Side-chain swaps in a nanobody directed at NrdI

The surface covered by the nanobody consisted mainly of a helix face and a neighbouring, largely hydrophobic loop on NrdI, the class Ib ribonucleoside-diphosphate reductase assembly flavoprotein from Bacillaceae. All structures and binding outcomes described here were computed predictions, and none was measured experimentally.

Target sequence: MKIYYYSIAGNIRRFLANCQLDAELLNASTIAAEPFVLVTNTLGFGEVPAPVAAFLRNNHRHLVAVASSGNRNWADNFARSADLISEQYNVPIILKFEMEGTPEDAKYFTERVRCIDETYRVK

Starting nanobody: QVQLQESGGGLVQAGGSLRVSCAASGRTFFLLMPAWFRQAPGKEREFLAAMDLRGRTTYGDSVRGRFTISRDYAKNSVDLQLDGLRPEDTAVYYCAASNLPYAPVRPERYAYWGQGTQVTVSS

In silico complex, binder last:
Amino acid sequence: MKIYYYSIAGNIRRFLANCQLDAELLNASTIAAEPFVLVTNTLGFGEVPAPVAAFLRNNHRHLVAVASSGNRNWADNFARSADLISEQYNVPIILKFEMEGTPEDAKYFTERVRCIDETYRVK
Amino acid sequence: QVQLQESGGGLVQAGGSLRVSCAASGRTFFLLMPAWFRQAPGKEREFLAAMDLRGRTTYGDSVRGRFTISRDYAKNSVDLQLDGLRPEDTAVYYCAASNLPYAPVRPERYAYWGQGTQVTVSS
């Protein structure tokens, strides 16, 4: 399963390394040619990072699911980028996690991605 | 996209039991949070039961101890066992699914809905 990510402070890169999953850092010009899962951070006011928003405007037809990191100190804005993306594109939220996530978060995300990949295998 | 189809409704005597089923289509249904609601004529839609993505169940107060939600991932289905039925349980029963990673009780938090199945409990 293809994974695109965006990370400002490295939390998501560390999360994905803990999952032992290959992923591609996105930018506004990235083209998705296959179904993908998105992992992104949330900006301080609960916002989707601008490069992620731009990427999704052109690639959302391949978006399968989203996960987001956040900081619980932001209360109602915790990992809210996932909510915004899910509402806009009608895709499930796999996981909201804090900072780089826990080992349990990594195990759960990895299992969900594996299950998604099984549904998209071409014979 | 996910589509939901209820079945198993019908007429049953007070004190009886009935099993309603929700068949889901869509390769990503396993990522969604399923729930059951009901609506009697002239009343608001009432939350009955939900199962979170870890398999934990939540029940509405009026049905706790009488209704049981279950999920079969192999069949891509969600069932509600209705025991100890009363005339006030008469309603249209709806299957729903949410993109959220937790079990909401409010109907507006659910993205997908079935057409409903009628359950009628005679005295």

Residues were numbered sequentially along each chain, without an antibody numbering scheme. In the starting nanobody, CDR1 lay along the helix: R27 rested against target T119 and Y120, F30 against target R112, C115 and I116, and L31 bridged from the helix to target P92, which L32 also touched. CDR3 held the loop, with N99 alongside target N90 to I93, P101 against target I93, and binder Y112 hydrogen-bonded to target N90. Each trial applied script-chosen swaps to the running best.

Trial 1 made P101V/Y112S, and the variant was predicted to bind far worse. No reliable binding pose remained. Valine lacks the ring that restrained the binder backbone beside target I93, and serine is probably too short to reach target N90 as tyrosine had. Either loss could have loosened CDR3.

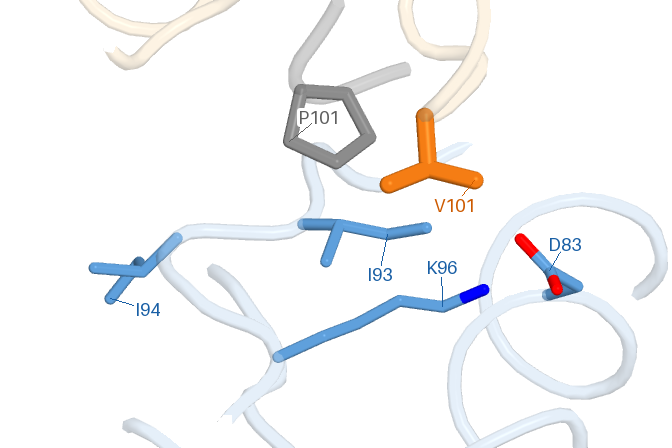
P101V near target D83, I93, I94 and K96, with the old side chain gray, the new one orange and target residues blue. Each close-up shows one of several predicted models, with close polar atoms joined by dashes; the text goes by what most predictions agree on, which may be fewer bonds.

In trial 2, R54K/P101I/A111T conferred diminished predicted binding relative to the running best. Isoleucine kept proline's contact with target I93 and also reached K96. Binder position 54 had no stable contact with either side chain, and position 111 still only grazed target N90. The contacts did not explain the decline, although proline's rigidity may have mattered more than added packing.

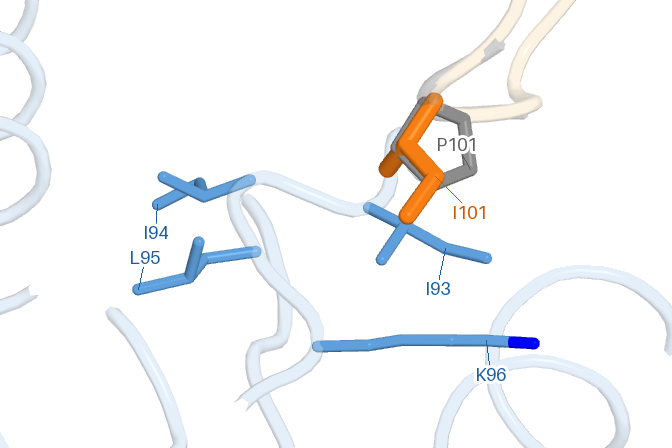
P101I beside target I93, I94, L95 and K96.

After R27V/P101Q in trial 3, the binder was expected to bind far more loosely. It could not be placed on the target with confidence. R27 had hydrogen-bonded to the backbone of target T119, which a valine side chain cannot do, while glutamine brought a flexible polar group to a position facing hydrophobic target I93. Both were plausible costs.

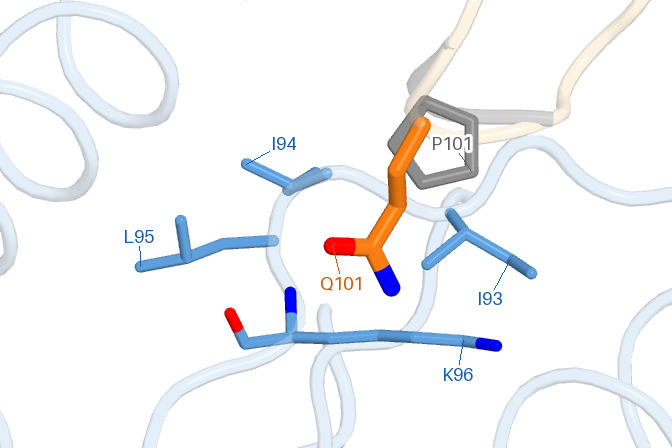
P101Q, with the variant overlaid on the earlier pose, near target I93, I94, L95 and K96.

For F30P/D52S in trial 4, the predicted affinity improved. Proline only brushed the helix on which phenylalanine had rested, and binder position 52 lacked a stable contact before and after. Elsewhere, L31 gained contact with target I94, L53 in CDR2 met target Y108, and R27 now bonded to target T119 through its own backbone instead of its side chain. Proline may have reshaped CDR1 so that its neighbours fitted better, but neither swap was tested alone. Both were carried forward.

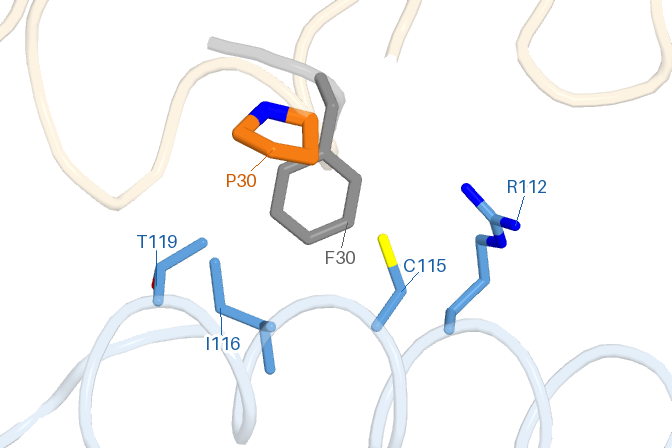
F30P beside target R112, C115, I116 and T119.

Following L31N/N99G/A111R in trial 5, the target was predicted to be bound far worse than by the running best. No dependable pose emerged. L31 had nestled among target P92, I94, R112 and I116, a mostly nonpolar setting that probably suited asparagine poorly. Glycine removed the N99 side chain that bonded to target N90, and arginine added bulk and charge where A111 had skimmed that same residue.

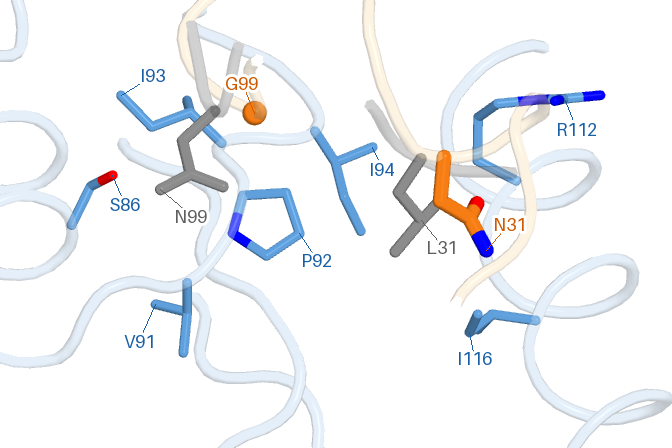
L31N and N99G, overlaid on the earlier pose, with target V91, P92, I93, I94, R112 and I116.

Where R27H/L32Y/R54N was made in trial 6, the modelled affinity fell sharply. The binder's placement became uncertain. In the running best, R54 formed a salt bridge with target D105 and lay against Y108, and asparagine has neither its charge nor its reach. Histidine shortened the side chain beside target T119 and Y120, and tyrosine may have crowded target P92.

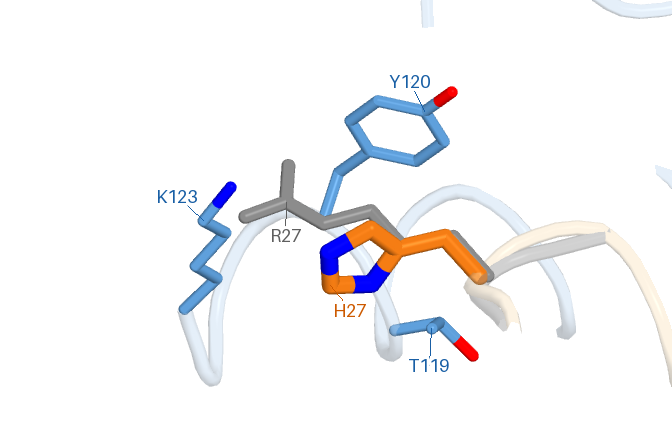
R27H near target T119, Y120 and K123.

The R27I/L53V variant of trial 7 had a far weaker predicted interface. No convincing pose was found. Isoleucine replaced the long, flexible side chain lying across target T119 and Y120, and valine shortened the one touching target Y108. Both are hydrophobic but branch close to the backbone, so reach and shape may have counted for more than hydrophobicity.

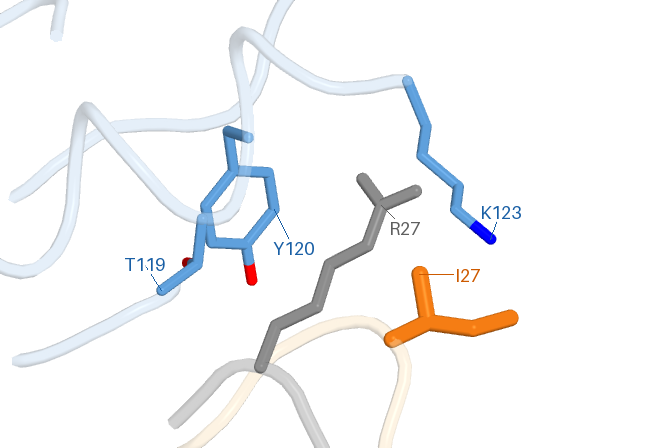
R27I, overlaid on the earlier pose, near target T119, Y120 and K123.

Judged against the running best, L53I/N99V/P101M in trial 8 greatly diminished predicted binding. The complex had no reliable arrangement. Valine could not reproduce the hydrogen bond from N99 to target N90, methionine removed the proline restraint beside target I93, and isoleucine altered the shape presented to target Y108. Their individual effects could not be separated.

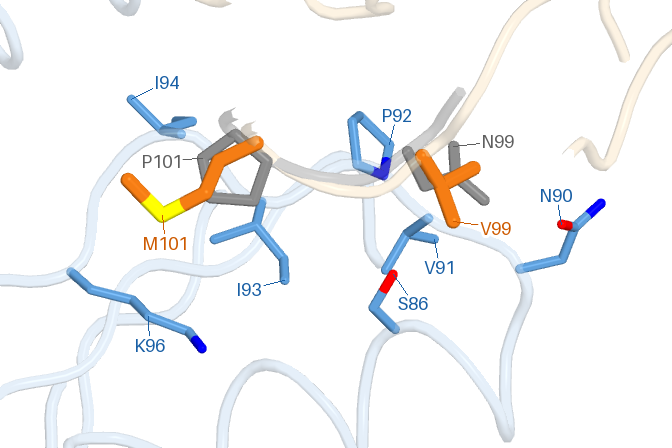
N99V and P101M with target S86, N90, V91, P92, I93, I94 and K96.

After R54Q/N99H in trial 9, the binder was predicted to hold the target much more loosely. Its position was poorly defined. Neutral glutamine could not maintain the salt bridge to target D105, and the histidine ring may have fitted badly where asparagine had lain against target V91 and P92.

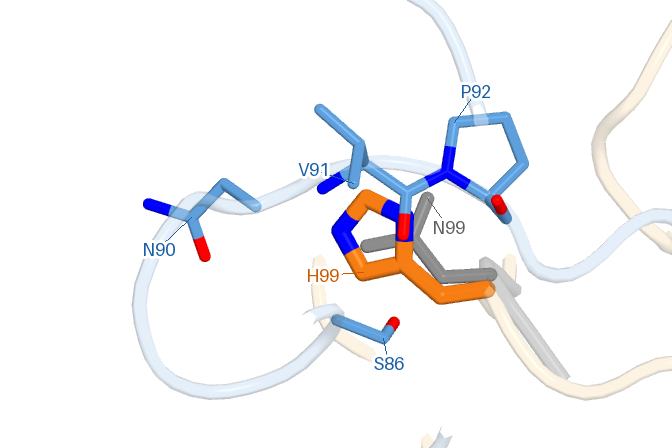
N99H beside target S86, N90, V91 and P92.

For N99R/Y102D in trial 10, the computed affinity held about steady. Arginine retained the backbone-to-backbone hydrogen bond with target I93, lay along N90, V91 and P92, and bonded to S86. These contacts may have offset the loss of the hydrogen bonds from binder N99 and Y112 to target N90. Binder position 102 made no lasting contact in either form. The swaps were not kept.

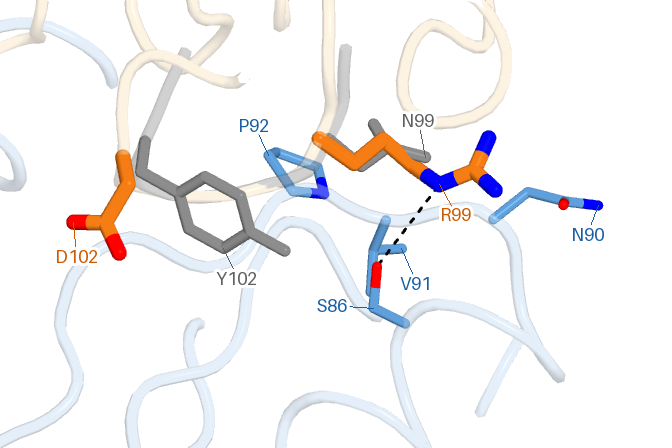
N99R and Y102D with target S86, N90, V91 and P92.

Following L32V/Y112L in trial 11, the target was expected to be bound far less well than by the running best. Valine still touched target P92, but leucine, lacking tyrosine's hydroxyl, lost the hydrogen bond to target N90 and made no stable contact. Binder R27 also stopped packing against target T119, while the P30 backbone gained a bond to target R112. Loss of the tyrosine was a plausible cause, though the smaller valine could also have shifted CDR1.

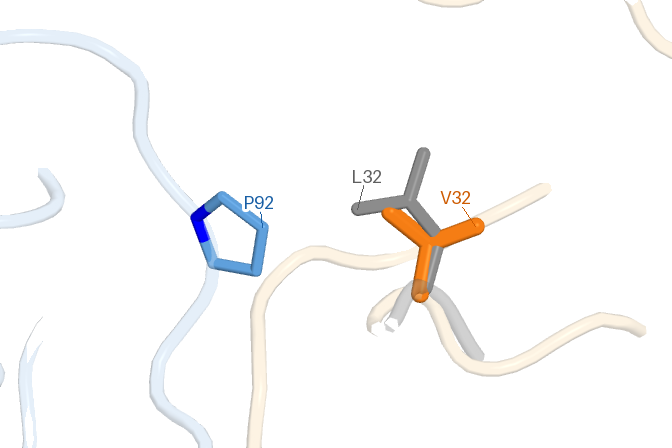
L32V beside target P92.

With R27K/A103I/R109K in trial 12, the predicted affinity climbed. Lysine lay against target T119 and Y120 as arginine had, consistent with a long, flexible side chain suiting that spot. However, the backbone hydrogen bond to T119 disappeared, as did the salt bridge from binder R54 to target D105, and binder positions 103 and 109 had no stable contact before or after. The contacts therefore did not explain the gain. This variant became the running best.

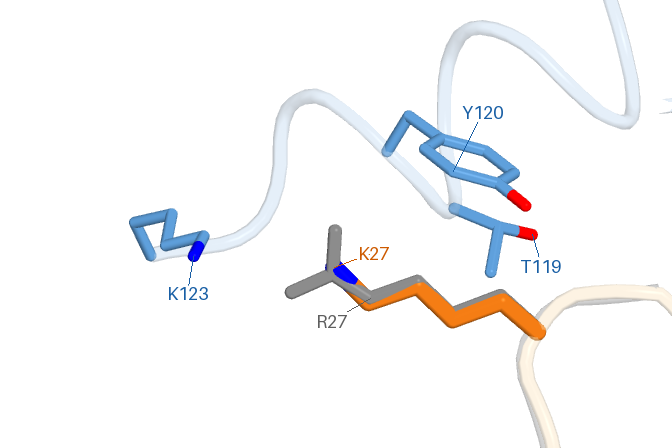
R27K near target T119, Y120 and K123.

Trial 13 made T28W/R54H/N99T, and the variant was predicted to bind far worse. It lacked a trustworthy pose. T28 had lightly touched target V64, P92, I116 and Y120, where there may have been no room for tryptophan. Histidine shortened the side chain reaching target Y108, and branched threonine may have disturbed the fit along target N90 to I93.

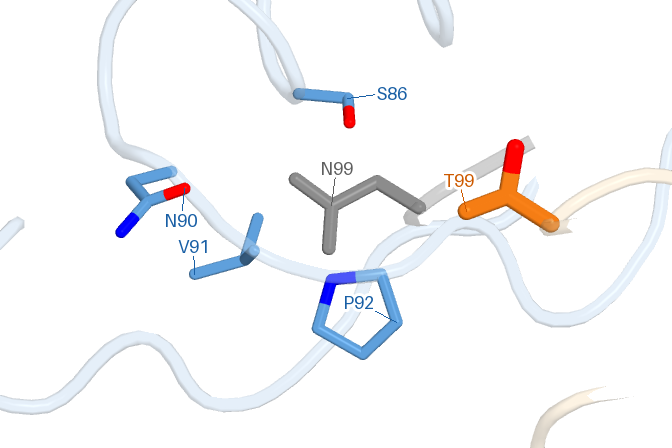
N99T beside target S86, N90, V91 and P92.

In trial 14, G55K/N99R conferred essentially no change in predicted binding. Binder position 55 made no stable contact as glycine or lysine. Arginine again preserved the backbone pairing with target I93 and lay along N90, V91 and P92, while the hydrogen bonds from binder positions 99 and 112 to N90 were lost. No bond to target S86 formed, suggesting that arginine was tolerated without it. The running best was retained.

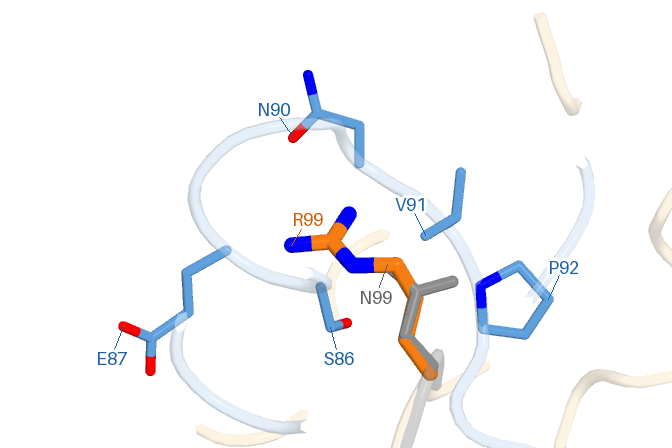
N99R with target S86, E87, N90, V91 and P92.

After K27R/G55K/N99R in trial 15, the binder was expected to bind much as before. Restored R27 regained its backbone bond to target T119 but packed only against Y120. K55 found no lasting partner, and R99 lay along the target loop, again with loss of the binder Y112 bond to target N90. Comparison with trial 14 suggested that arginine and lysine were nearly interchangeable at position 27, so R27K could not be assumed to explain trial 12. These swaps were set aside.

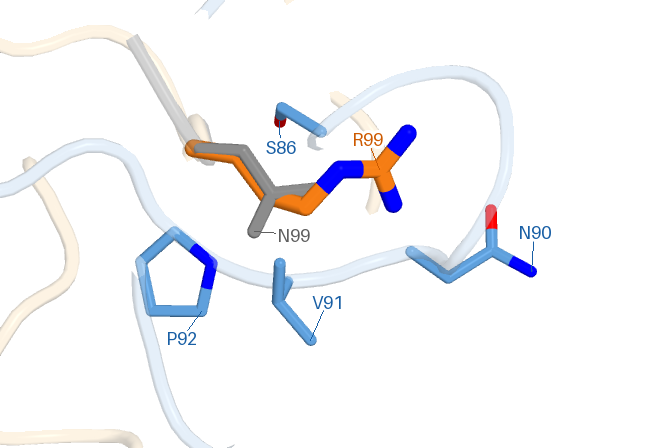
N99R beside target S86, N90, V91 and P92.

Where N99R/V105T was made in trial 16, the modelled affinity was roughly preserved. Neither side chain at binder position 105 engaged the target consistently. Arginine once more exchanged a hydrogen bond to target N90 for packing and kept the backbone bond to I93, while binder Y112 lost its bond to N90. The exchange appeared about even, and the running best stood.

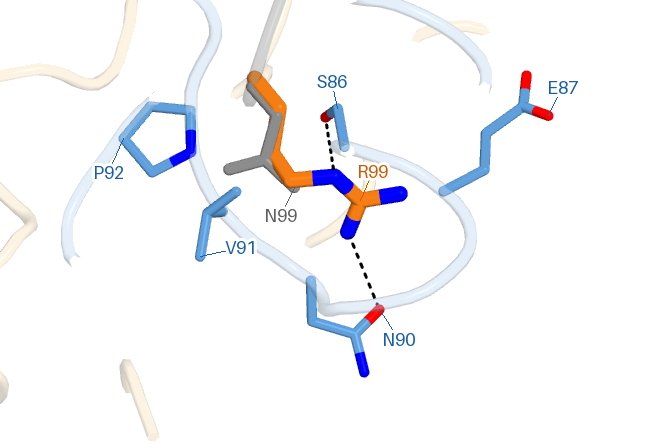
N99R near target S86, E87, N90, V91 and P92.

The best design overall came from trial 12 and carried R27K/F30P/D52S/A103I/R109K. It was predicted to bind far better than the starting nanobody, with a confidently modelled interface.

Final nanobody: QVQLQESGGGLVQAGGSLRVSCAASGKTFPLLMPAWFRQAPGKEREFLAAMSLRGRTTYGDSVRGRFTISRDYAKNSVDLQLDGLRPEDTAVYYCAASNLPYIPVRPEKYAYWGQGTQVTVSS

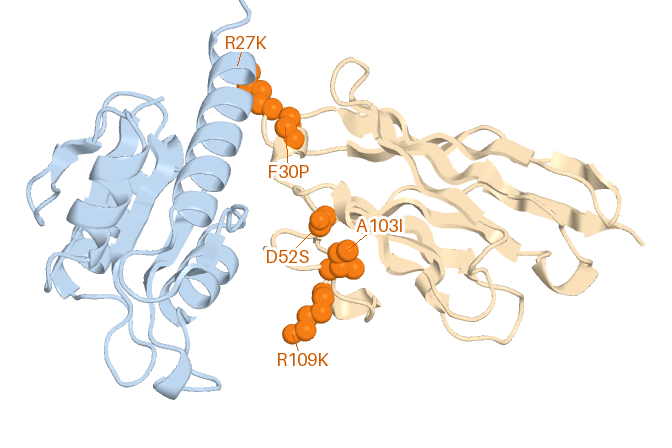
The whole final complex, with the target pale blue, the binder pale orange and side chains that differ from the start as orange spheres.

Taken together, the predictions favored a binder that engaged both helix and loop. In CDR1, this meant lysine or arginine at position 27 across target T119 and Y120, leucine at 31 among target P92, I94, R112 and I116, and leucine at 32 against P92. P30 and S52 were favored as a pair, and I103 and K109 arrived with K27 without stable contacts of their own. In the final CDR2, L53 rested on target R112 and R54 on target Y108, with no need for the salt bridge to D105.

In CDR3, the predictions favored asparagine or arginine at position 99, with its backbone paired to target I93, together with proline at 101 and tyrosine at 112, although the tyrosine's bond to target N90 was dispensable alongside R99. They disfavored variants with valine, isoleucine or histidine at 27, tryptophan at 28, a polar residue at 31, or glycine, valine, histidine or threonine at 99, as well as every tested replacement of binder L32, L53, R54, P101 or Y112. Because those swaps always came in combination, they marked changes to avoid provisionally rather than individually established causes.